# A helical minibinder against a PaaI-like thioesterase

The target was an acyl-coenzyme A thioesterase PaaI-like protein from Rhodobacterales, possibly a single domain of it.

Target sequence: MSSLPSDPKLVKRLTALMGMMPFGAALGVEVIAAADGTVTLEAPLTPPFEAPPGCFAASSVGALGDMAAMLSVTTKLPLTDAMSTMDFTIKMLGNSQGARLRAVGQAKQVGKNTCVGAADIFVQQNGEWIACGTLIATGRRTTLG

Starting design: SSFAIIIEFAKEIARALLKYKGVKPSAPIQERKDAIRGFVEGPLRHPIEKNGMTADELIDILLQ

Co-folded model of the target and the binder:
């Protein structure tokens, strides 16, 4: 039985950070697992994020992937730093129908001013996680204050 | 609940920001408030508005 690497202290910290983000709070994002360089997020299907009914909109898949990619980078940064996304590319792989979305993020490059993160996004169908999208993002390091 | 968790983490961030900006705990209160105001009014704006709190009230809480 495989499990995602996870540090409970980091999950608690990132859960708090999600609560500071209006879009993350509105999407109902949960931090499922977090470790050095990797963050897994989940969100339920809710009416504002559907298109068509029963399916996650591509913009919802991109939003969760962007957050997972950038939060994965933040696990390698000092507490005073966050990421501001400059751009991302999402490739939709199909299979957007389901009750939950999962994004598995990975930090790819941590530079002095810019960083790269990636995410694989899955939708839950009949208890299984089916590939839904893949994403790569570039972000700028910012100070929280 | 979730606001309480946000506050606990925000206190950690505030302390880190003071240290990052070179503002000692013994510094005058206004200097410490000024050092964290950007964080409170920016990233914490949503939680503040959602919970009916002012920025000044949260600044005071974070510096306790």
């Amino acid at each position: 039985m495989s499990s995602l690497p996870s540090d409970p202290k980091l999950v608690k910290r990132l859960t708090a950070l999600m609560g500071m983000m209006p879009f993350g709070a509105a999407l109902g994002v949960e931090v499922i697992a977090a470790a050095d360089g990797t963050v897994t997020l989940e969100a339920p299907l809710t009416p504002p994020f559907e298109a068509p009914p029963g399916c996650f909109a591509a913009s919802s898949v991109g939003a969760l992937g962007d957050m997972a990619a950038m939060l994965s980078v933040t696990t390698k940064l000092p507490l005073t730093d966050a990421m501001s996304t400059m751009d991302f590319t999402i490739k939709m792989l199909g299979n957007s129908q389901g009750a939950r979305l999962r994004a598995v993020g990975q930090a790819k490059q941590v530079g002095k001013n810019t960083c790269v993160g990636a995410a694989d996004i899955f939708v839950q169908q009949n208890g299984e996680w089916i590939a839904c999208g893949t994403l790569i993002a570039t972000g700028r390091r910012t100070t929280l204050g | 609940s979730s606001f309480a968790i946000i506050i606990e983490f925000a206190k950690e961030i505030a302390r880190a920001l003071l240290k990052y900006k070179g503002v000692k705990p013994s510094a005058p209160i206004q200097e410490r408030k000024d050092a964290i105001r950007g964080f409170v009014e920016g990233p914490l704006r949503h939680p503040i508005e959602k919970n009916g709190m002012t920025a000044d009230e949260l600044i005071d809480i974070l510096l306790q």

The 64-residue binder presented two helices. On the first, I5, I6 and F9 lay against a target helix around A16 and M20, and E12 formed a salt bridge with target R13. Farther along, I13 met target L144, L17 met target T80 and G145, and K21 hydrogen-bonded to the backbone of target G145. On the second helix, F39 and P43 covered target L144, L44 and P47 touched target M20, and H46 touched target P22.

All structures and binding effects described here are predictions, not measurements. Each design was made from the running best and compared with it.

## I6Q, I13W, F39L

On this prediction, I6Q, I13W and F39L would make binding much weaker. No reliable pose emerged. Glutamine put a polar group where isoleucine had met target A16, G19 and M20, while the other mutations reshaped the cover over target L144.

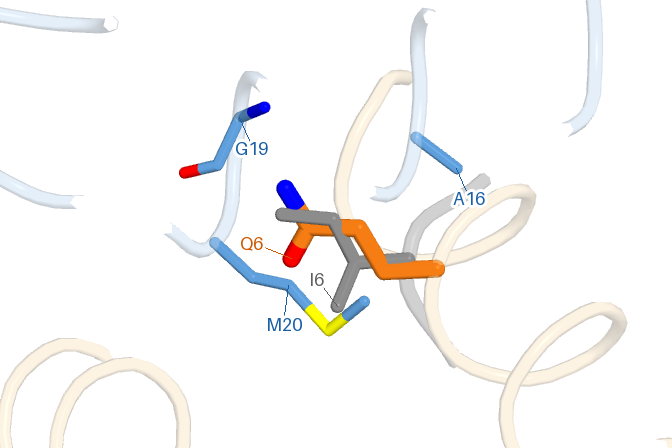
I6Q beside target A16, G19 and M20, with the old side chain gray, the new one orange and target residues blue. Throughout, dashed lines are the polar contacts of just the one model drawn; the text goes by what most predictions agree on, which may be fewer bonds.

## F9L, A10P, F39V

Swapping in F9L, A10P and F39V left a far weaker predicted binder, with no dependable placement. Proline may have disrupted the first helix, and valine offered target L144 less surface than phenylalanine had.

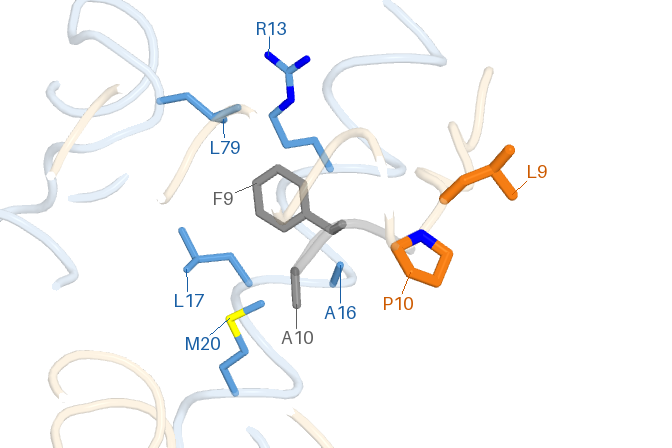
F9L and A10P, overlaid on the earlier pose, near target R13, A16, L17, M20 and L79.

## A10Q, Y20E

Computed binding strength for the A10Q, Y20E variant was lower than for the running best, and its pose was uncertain. Both original residues had only grazed the target, so lost contacts explained little. Glutamate may have been repelled by target D81.

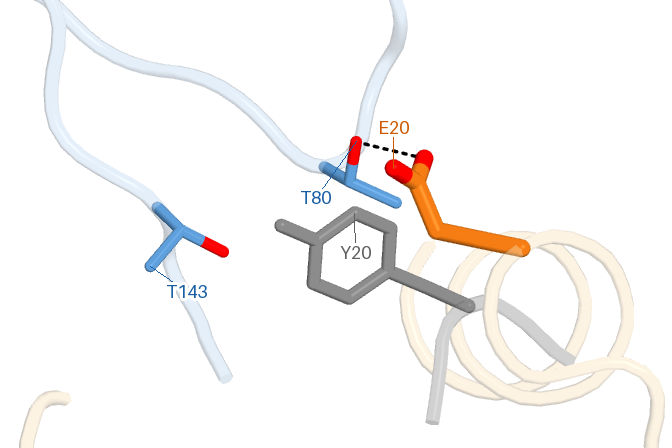
Y20E near target T80 and T143.

## I5K, I13E, F39Y, L44Q

Together, I5K, I13E, F39Y and L44Q were predicted to weaken binding greatly. The complex could not be placed with confidence. Each added charge or polarity against target A16, L144 or M20, nonpolar residues that cannot repay the cost of shedding water.

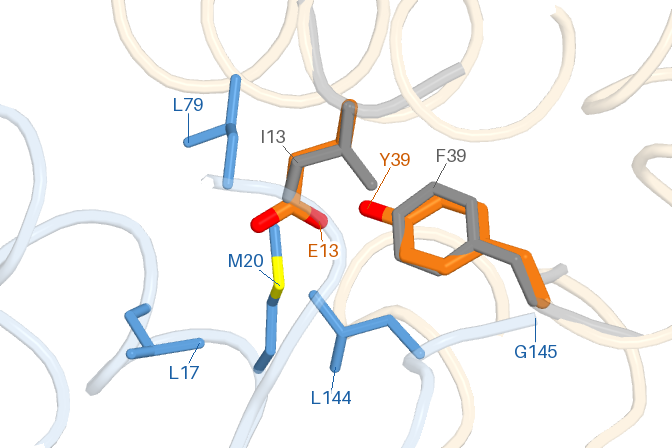
I13E and F39Y, overlaid on the earlier pose, near target M20, L79 and L144.

## F9D, G38F

Introducing F9D and G38F gave a much poorer binder in the model, without a settled pose. Aspartate put a charge where the ring had contacted target R13, A16, L17 and L79. The new phenylalanine may also have crowded target G145.

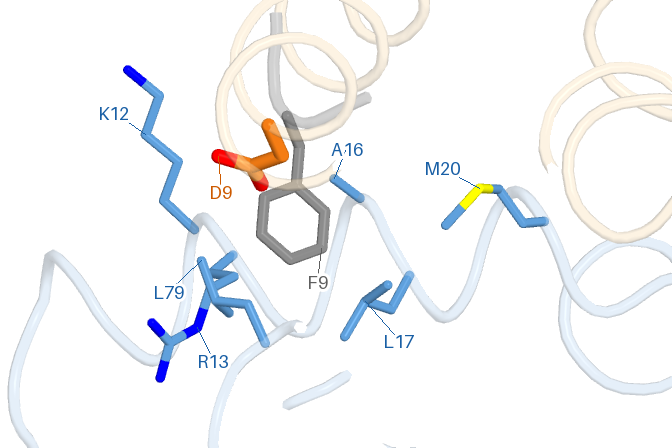
F9D among target R13, A16, L17 and L79.

## F9L, E12K

Predicted affinity for the F9L, E12K variant fell far below the running best, and no clear binding mode remained. Lysine replaced the acidic partner of target R13 with a like charge, a plausible cause, although F9L was not tested separately.

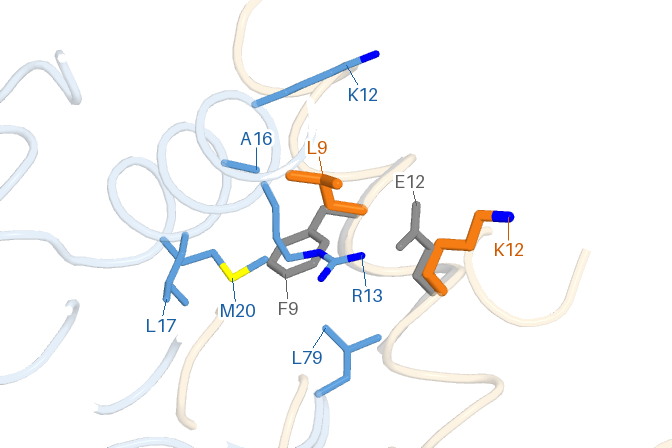
F9L and E12K, overlaid on the earlier pose, near target K12, R13, A16 and L17.

## I13Y, Y20T, K21S

On this prediction, I13Y, Y20T and K21S would weaken binding sharply. The pose was unresolved. Tyrosine may have been too bulky beside target L144, and serine too short to keep lysine's hydrogen bond to target G145.

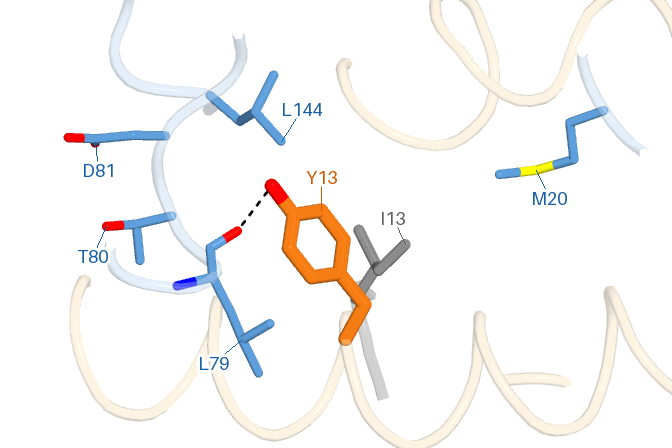
I13Y near target M20, L79 and L144.

## F9Q, A16I, P43I, H46F

Swapping in F9Q, A16I, P43I and H46F left a weaker predicted binder with no trustworthy pose. Glutamine brought an amide to the largely nonpolar patch around target A16, L17 and L79, but the four effects could not be separated.

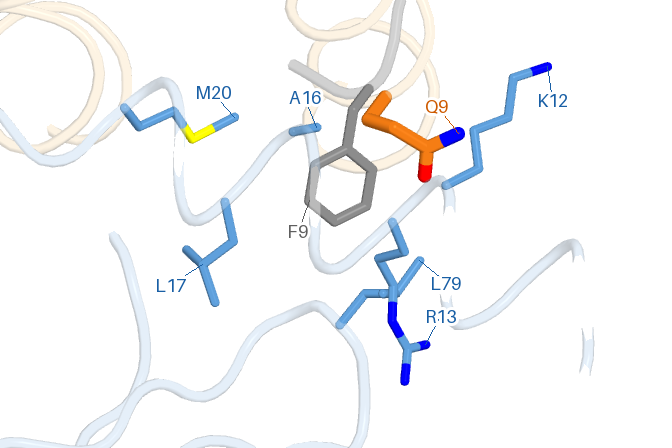
F9Q among target R13, A16, L17 and L79.

## I6F, A16S, F39V

Modelled binding for the I6F, A16S, F39V variant seemed weaker than for the running best, and its placement was doubtful. A ring at position 6 may have fitted poorly against the target helix at G19, while valine again shortened the reach toward target L144.

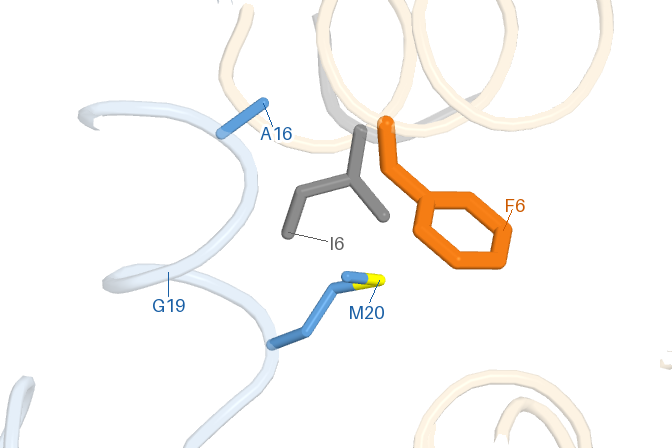
I6F facing target A16, G19 and M20.

## L17E, P47R

L17E and P47R were predicted to make binding far weaker. No convincing complex formed. Both put charges at formerly nonpolar contacts, glutamate by target T80 and G145 and arginine by target M20.

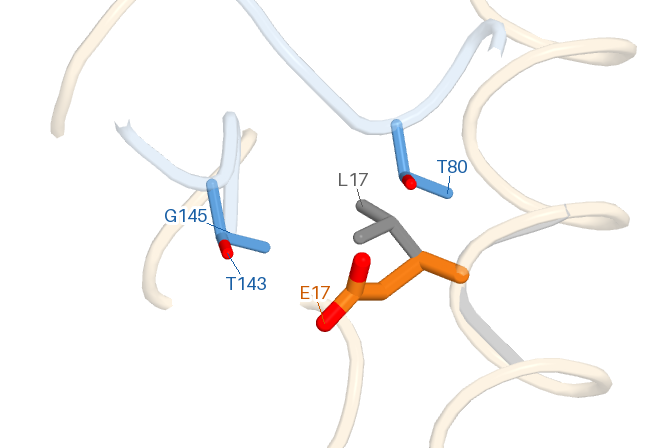
L17E, overlaid on the earlier pose, near target T80, T143 and G145.

## F9L, P47F

Swapping in F9L and P47F gave a stronger predicted binder. Leucine kept the contacts with target R13, A16 and L17 and exchanged target L79 for M20. F47 lost proline's contact with target M20 and made no lasting replacement, though removing a proline may have steadied the second helix. Neither mutation could be credited alone, but the earlier losses with F9L now seemed to reflect its companions. Both were carried forward.

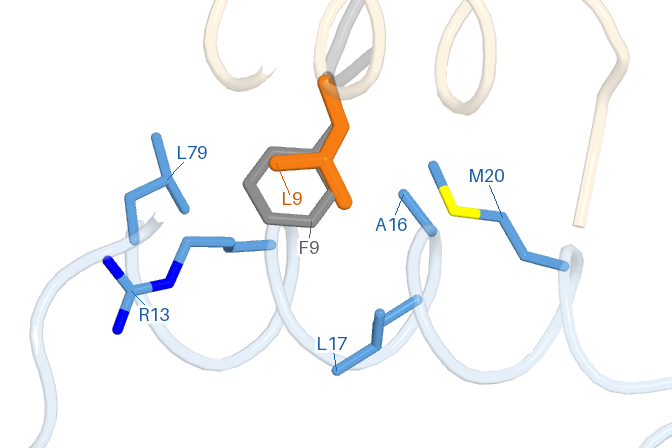
F9L among target R13, A16, L17, M20 and L79.

## S1T, I6L, L9I, L17N

Computed affinity for the S1T, I6L, L9I, L17N variant was far below the new running best, with no reliable pose. Moving the side-chain branches at positions 6 and 9 may have spoiled the fit around target A16. Asparagine also removed leucine's nonpolar surface from target T80 and G145.

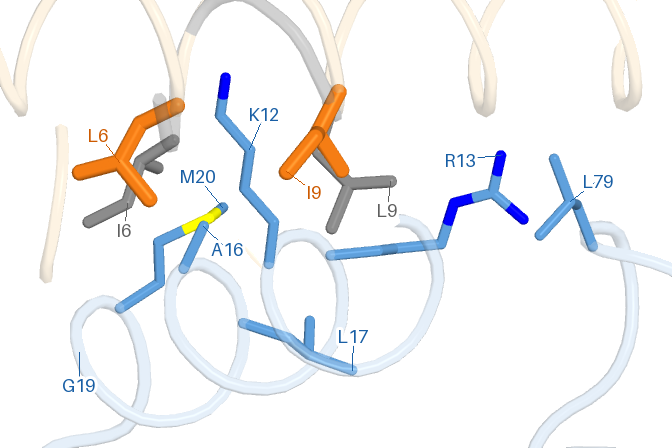
L9I and I6L against target R13, A16, L17, G19 and M20.

## S1N, I6L, F39I, L44I

On this prediction, S1N, I6L, F39I and L44I would make binding much weaker. The binder's position was uncertain. The three mutations at contact positions all remained hydrophobic, suggesting that shape mattered too around target M20 and L144.

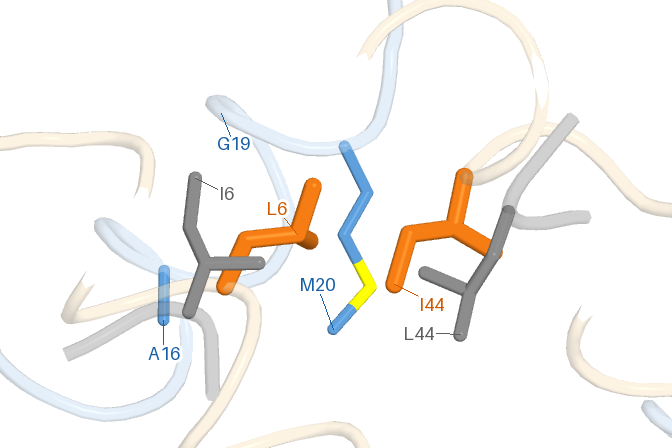
I6L and L44I, overlaid on the earlier pose, near target A16, G19 and M20.

## I6V, G38D, H46F

Introducing I6V, G38D and H46F left a stronger binder in the model. Valine preserved isoleucine's contacts with target A16, G19 and M20, and D38 rested against target G145, which glycine had only brushed. Where histidine had touched target P22 alone, F46 spread across target M21, P22 and A25, a nonpolar patch suited to its ring. Binder I5 also reached target T15. The broader packing may explain the gain, and all three mutations were kept.

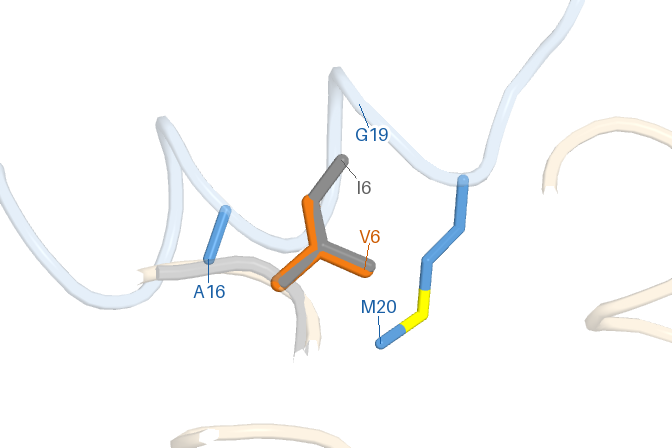
I6V against target A16, G19 and M20.

## E8D, L17Y, K21Q, P43F

Predicted binding for the E8D, L17Y, K21Q, P43F variant was far weaker than for the running best, and no pose was dependable. Shorter side chains risked E8's salt bridge with target K12 and K21's bond to target G145. The two rings may have crowded target L144 and G145.

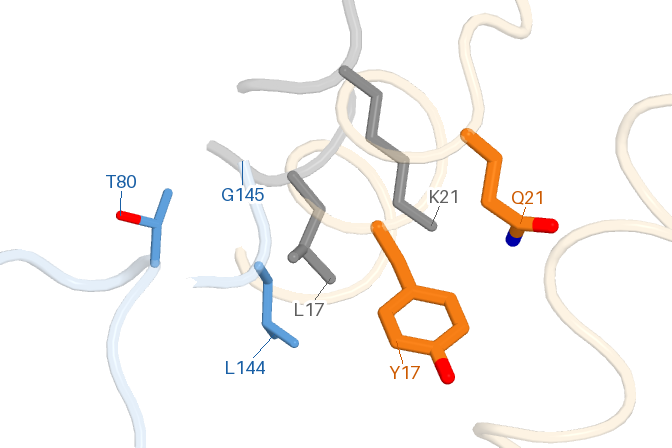
L17Y and K21Q near target T80, L144 and G145.

## Y20K, I36V

On this prediction, Y20K and I36V would leave binding about the same. Tyrosine had skimmed target T80 and T143, whereas lysine lay against T80 and formed a salt bridge with target D81. Exposed ion pairs often gain little over hydration, which may have applied here. Position 36 stayed off the interface, and the running best was unchanged.

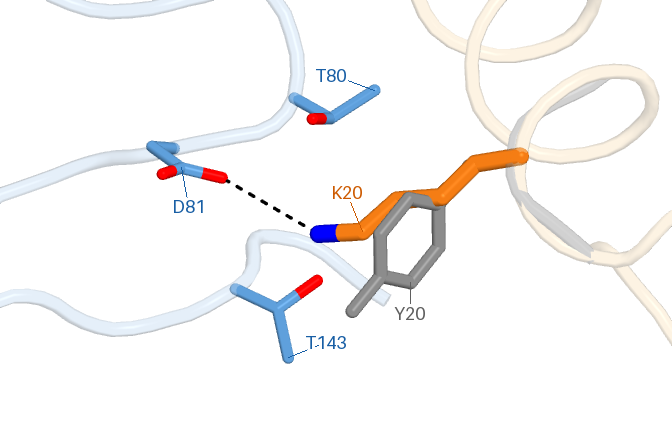
Y20K near target T80, D81 and T143.

## I5D, Y20K, I36V, I48Y

Swapping in I5D, Y20K, I36V and I48Y produced a stronger predicted binder. Aspartate traded isoleucine's packing on target K12, T15 and A16 for a salt bridge with K12, and K20 again paired with target D81. Binder S1 gained target T15, while V6 lost target G19. Neither V36 nor Y48 made steady target contact. Since Y20K and I36V had been neutral together, the gain probably required I5D or I48Y, with the new salt bridge the more visible explanation. All four were retained.

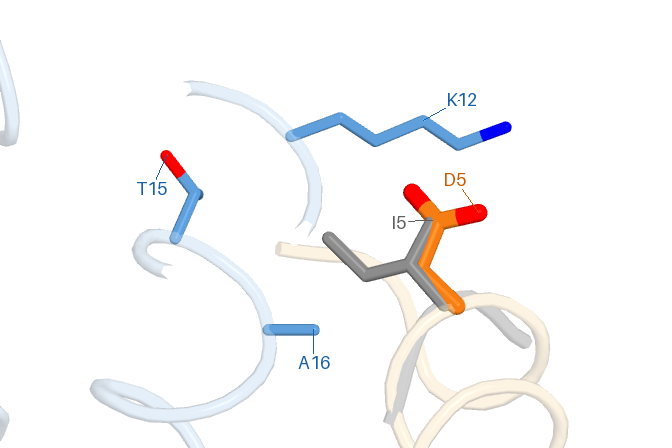
I5D beside target K12, T15 and A16.

## D5Y, L17M, F39P

Modelled affinity for the D5Y, L17M, F39P variant was far lower than for the running best. Tyrosine touched target K12 and A16 but gave up the salt bridge. Methionine kept target T80 and shifted from G145 to L144. Proline lost the contact with target L144 and may have distorted the second helix. Binder S1, L9 and I13 also lost contacts, and new packing by K20 and F46 apparently did not compensate.

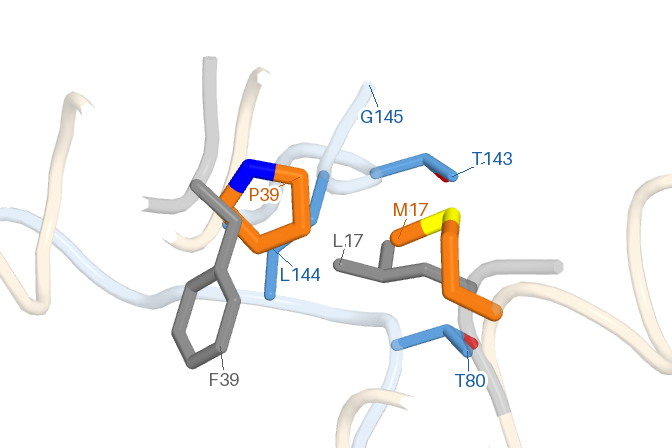
L17M and F39P near target T80, T143, L144 and G145.

## A16V, L17V

A16V and L17V were predicted to make binding much weaker. V16 pressed on target T80, but V17 only grazed target T80 and G145, which leucine had covered. Binder E12 gained contact with target L79, and K20 a hydrogen bond to target T80. Leucine's lost reach, or two valines with their poor helix propensity, may have outweighed these additions.

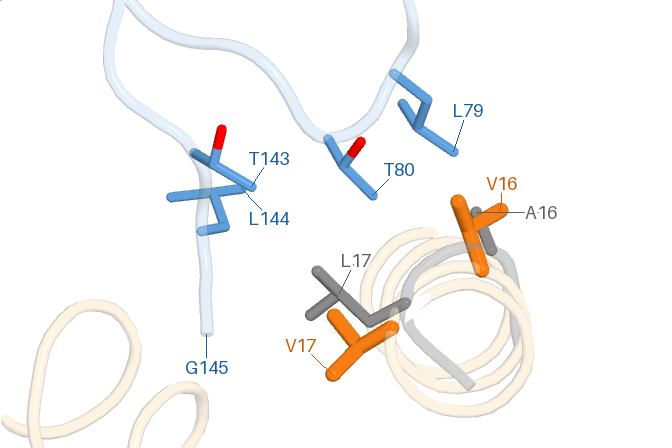
L17V and A16V near target L79, T80, L144 and G145.

## What the target wants from a binder

The best design overall came from the I5D, Y20K, I36V, I48Y step and also carried I6V, F9L, G38D, H46F and P47F. It had a confidently modelled interface and was predicted to bind far better than the start.

Final design: SSFADVIELAKEIARALLKKKGVKPSAPIQERKDAVRDFVEGPLRFFYEKNGMTADELIDILLQ

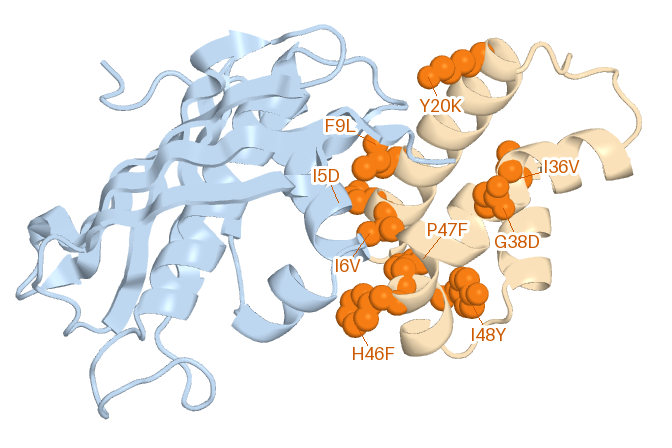
The final complex, with the target pale blue, the binder pale orange and side chains that differ from the start as orange spheres.

The predictions favored a closely fitted nonpolar center. Binder V6, L9 and L44 covered target M20 and its surroundings, and F46 lay across target M21, P22 and A25. Binder I13, F39 and P43 enclosed target L144, while L17 spanned target T80 and G145. Every design that replaced I13, L17 or F39 fared worse, though always with other mutations present.

At the rim, the predictions favored complementary polar groups: D5 opposite target K12, and S1 and K21 bonding to the target backbone at T15 and G145. K20 suited target D81 but showed no clear benefit of its own.

They argued against polar residues in the center, rings at positions 6, 13 or 17, like charges facing each other, and new prolines within the helices. Even swaps between hydrophobic residues appeared to need the right length and branching.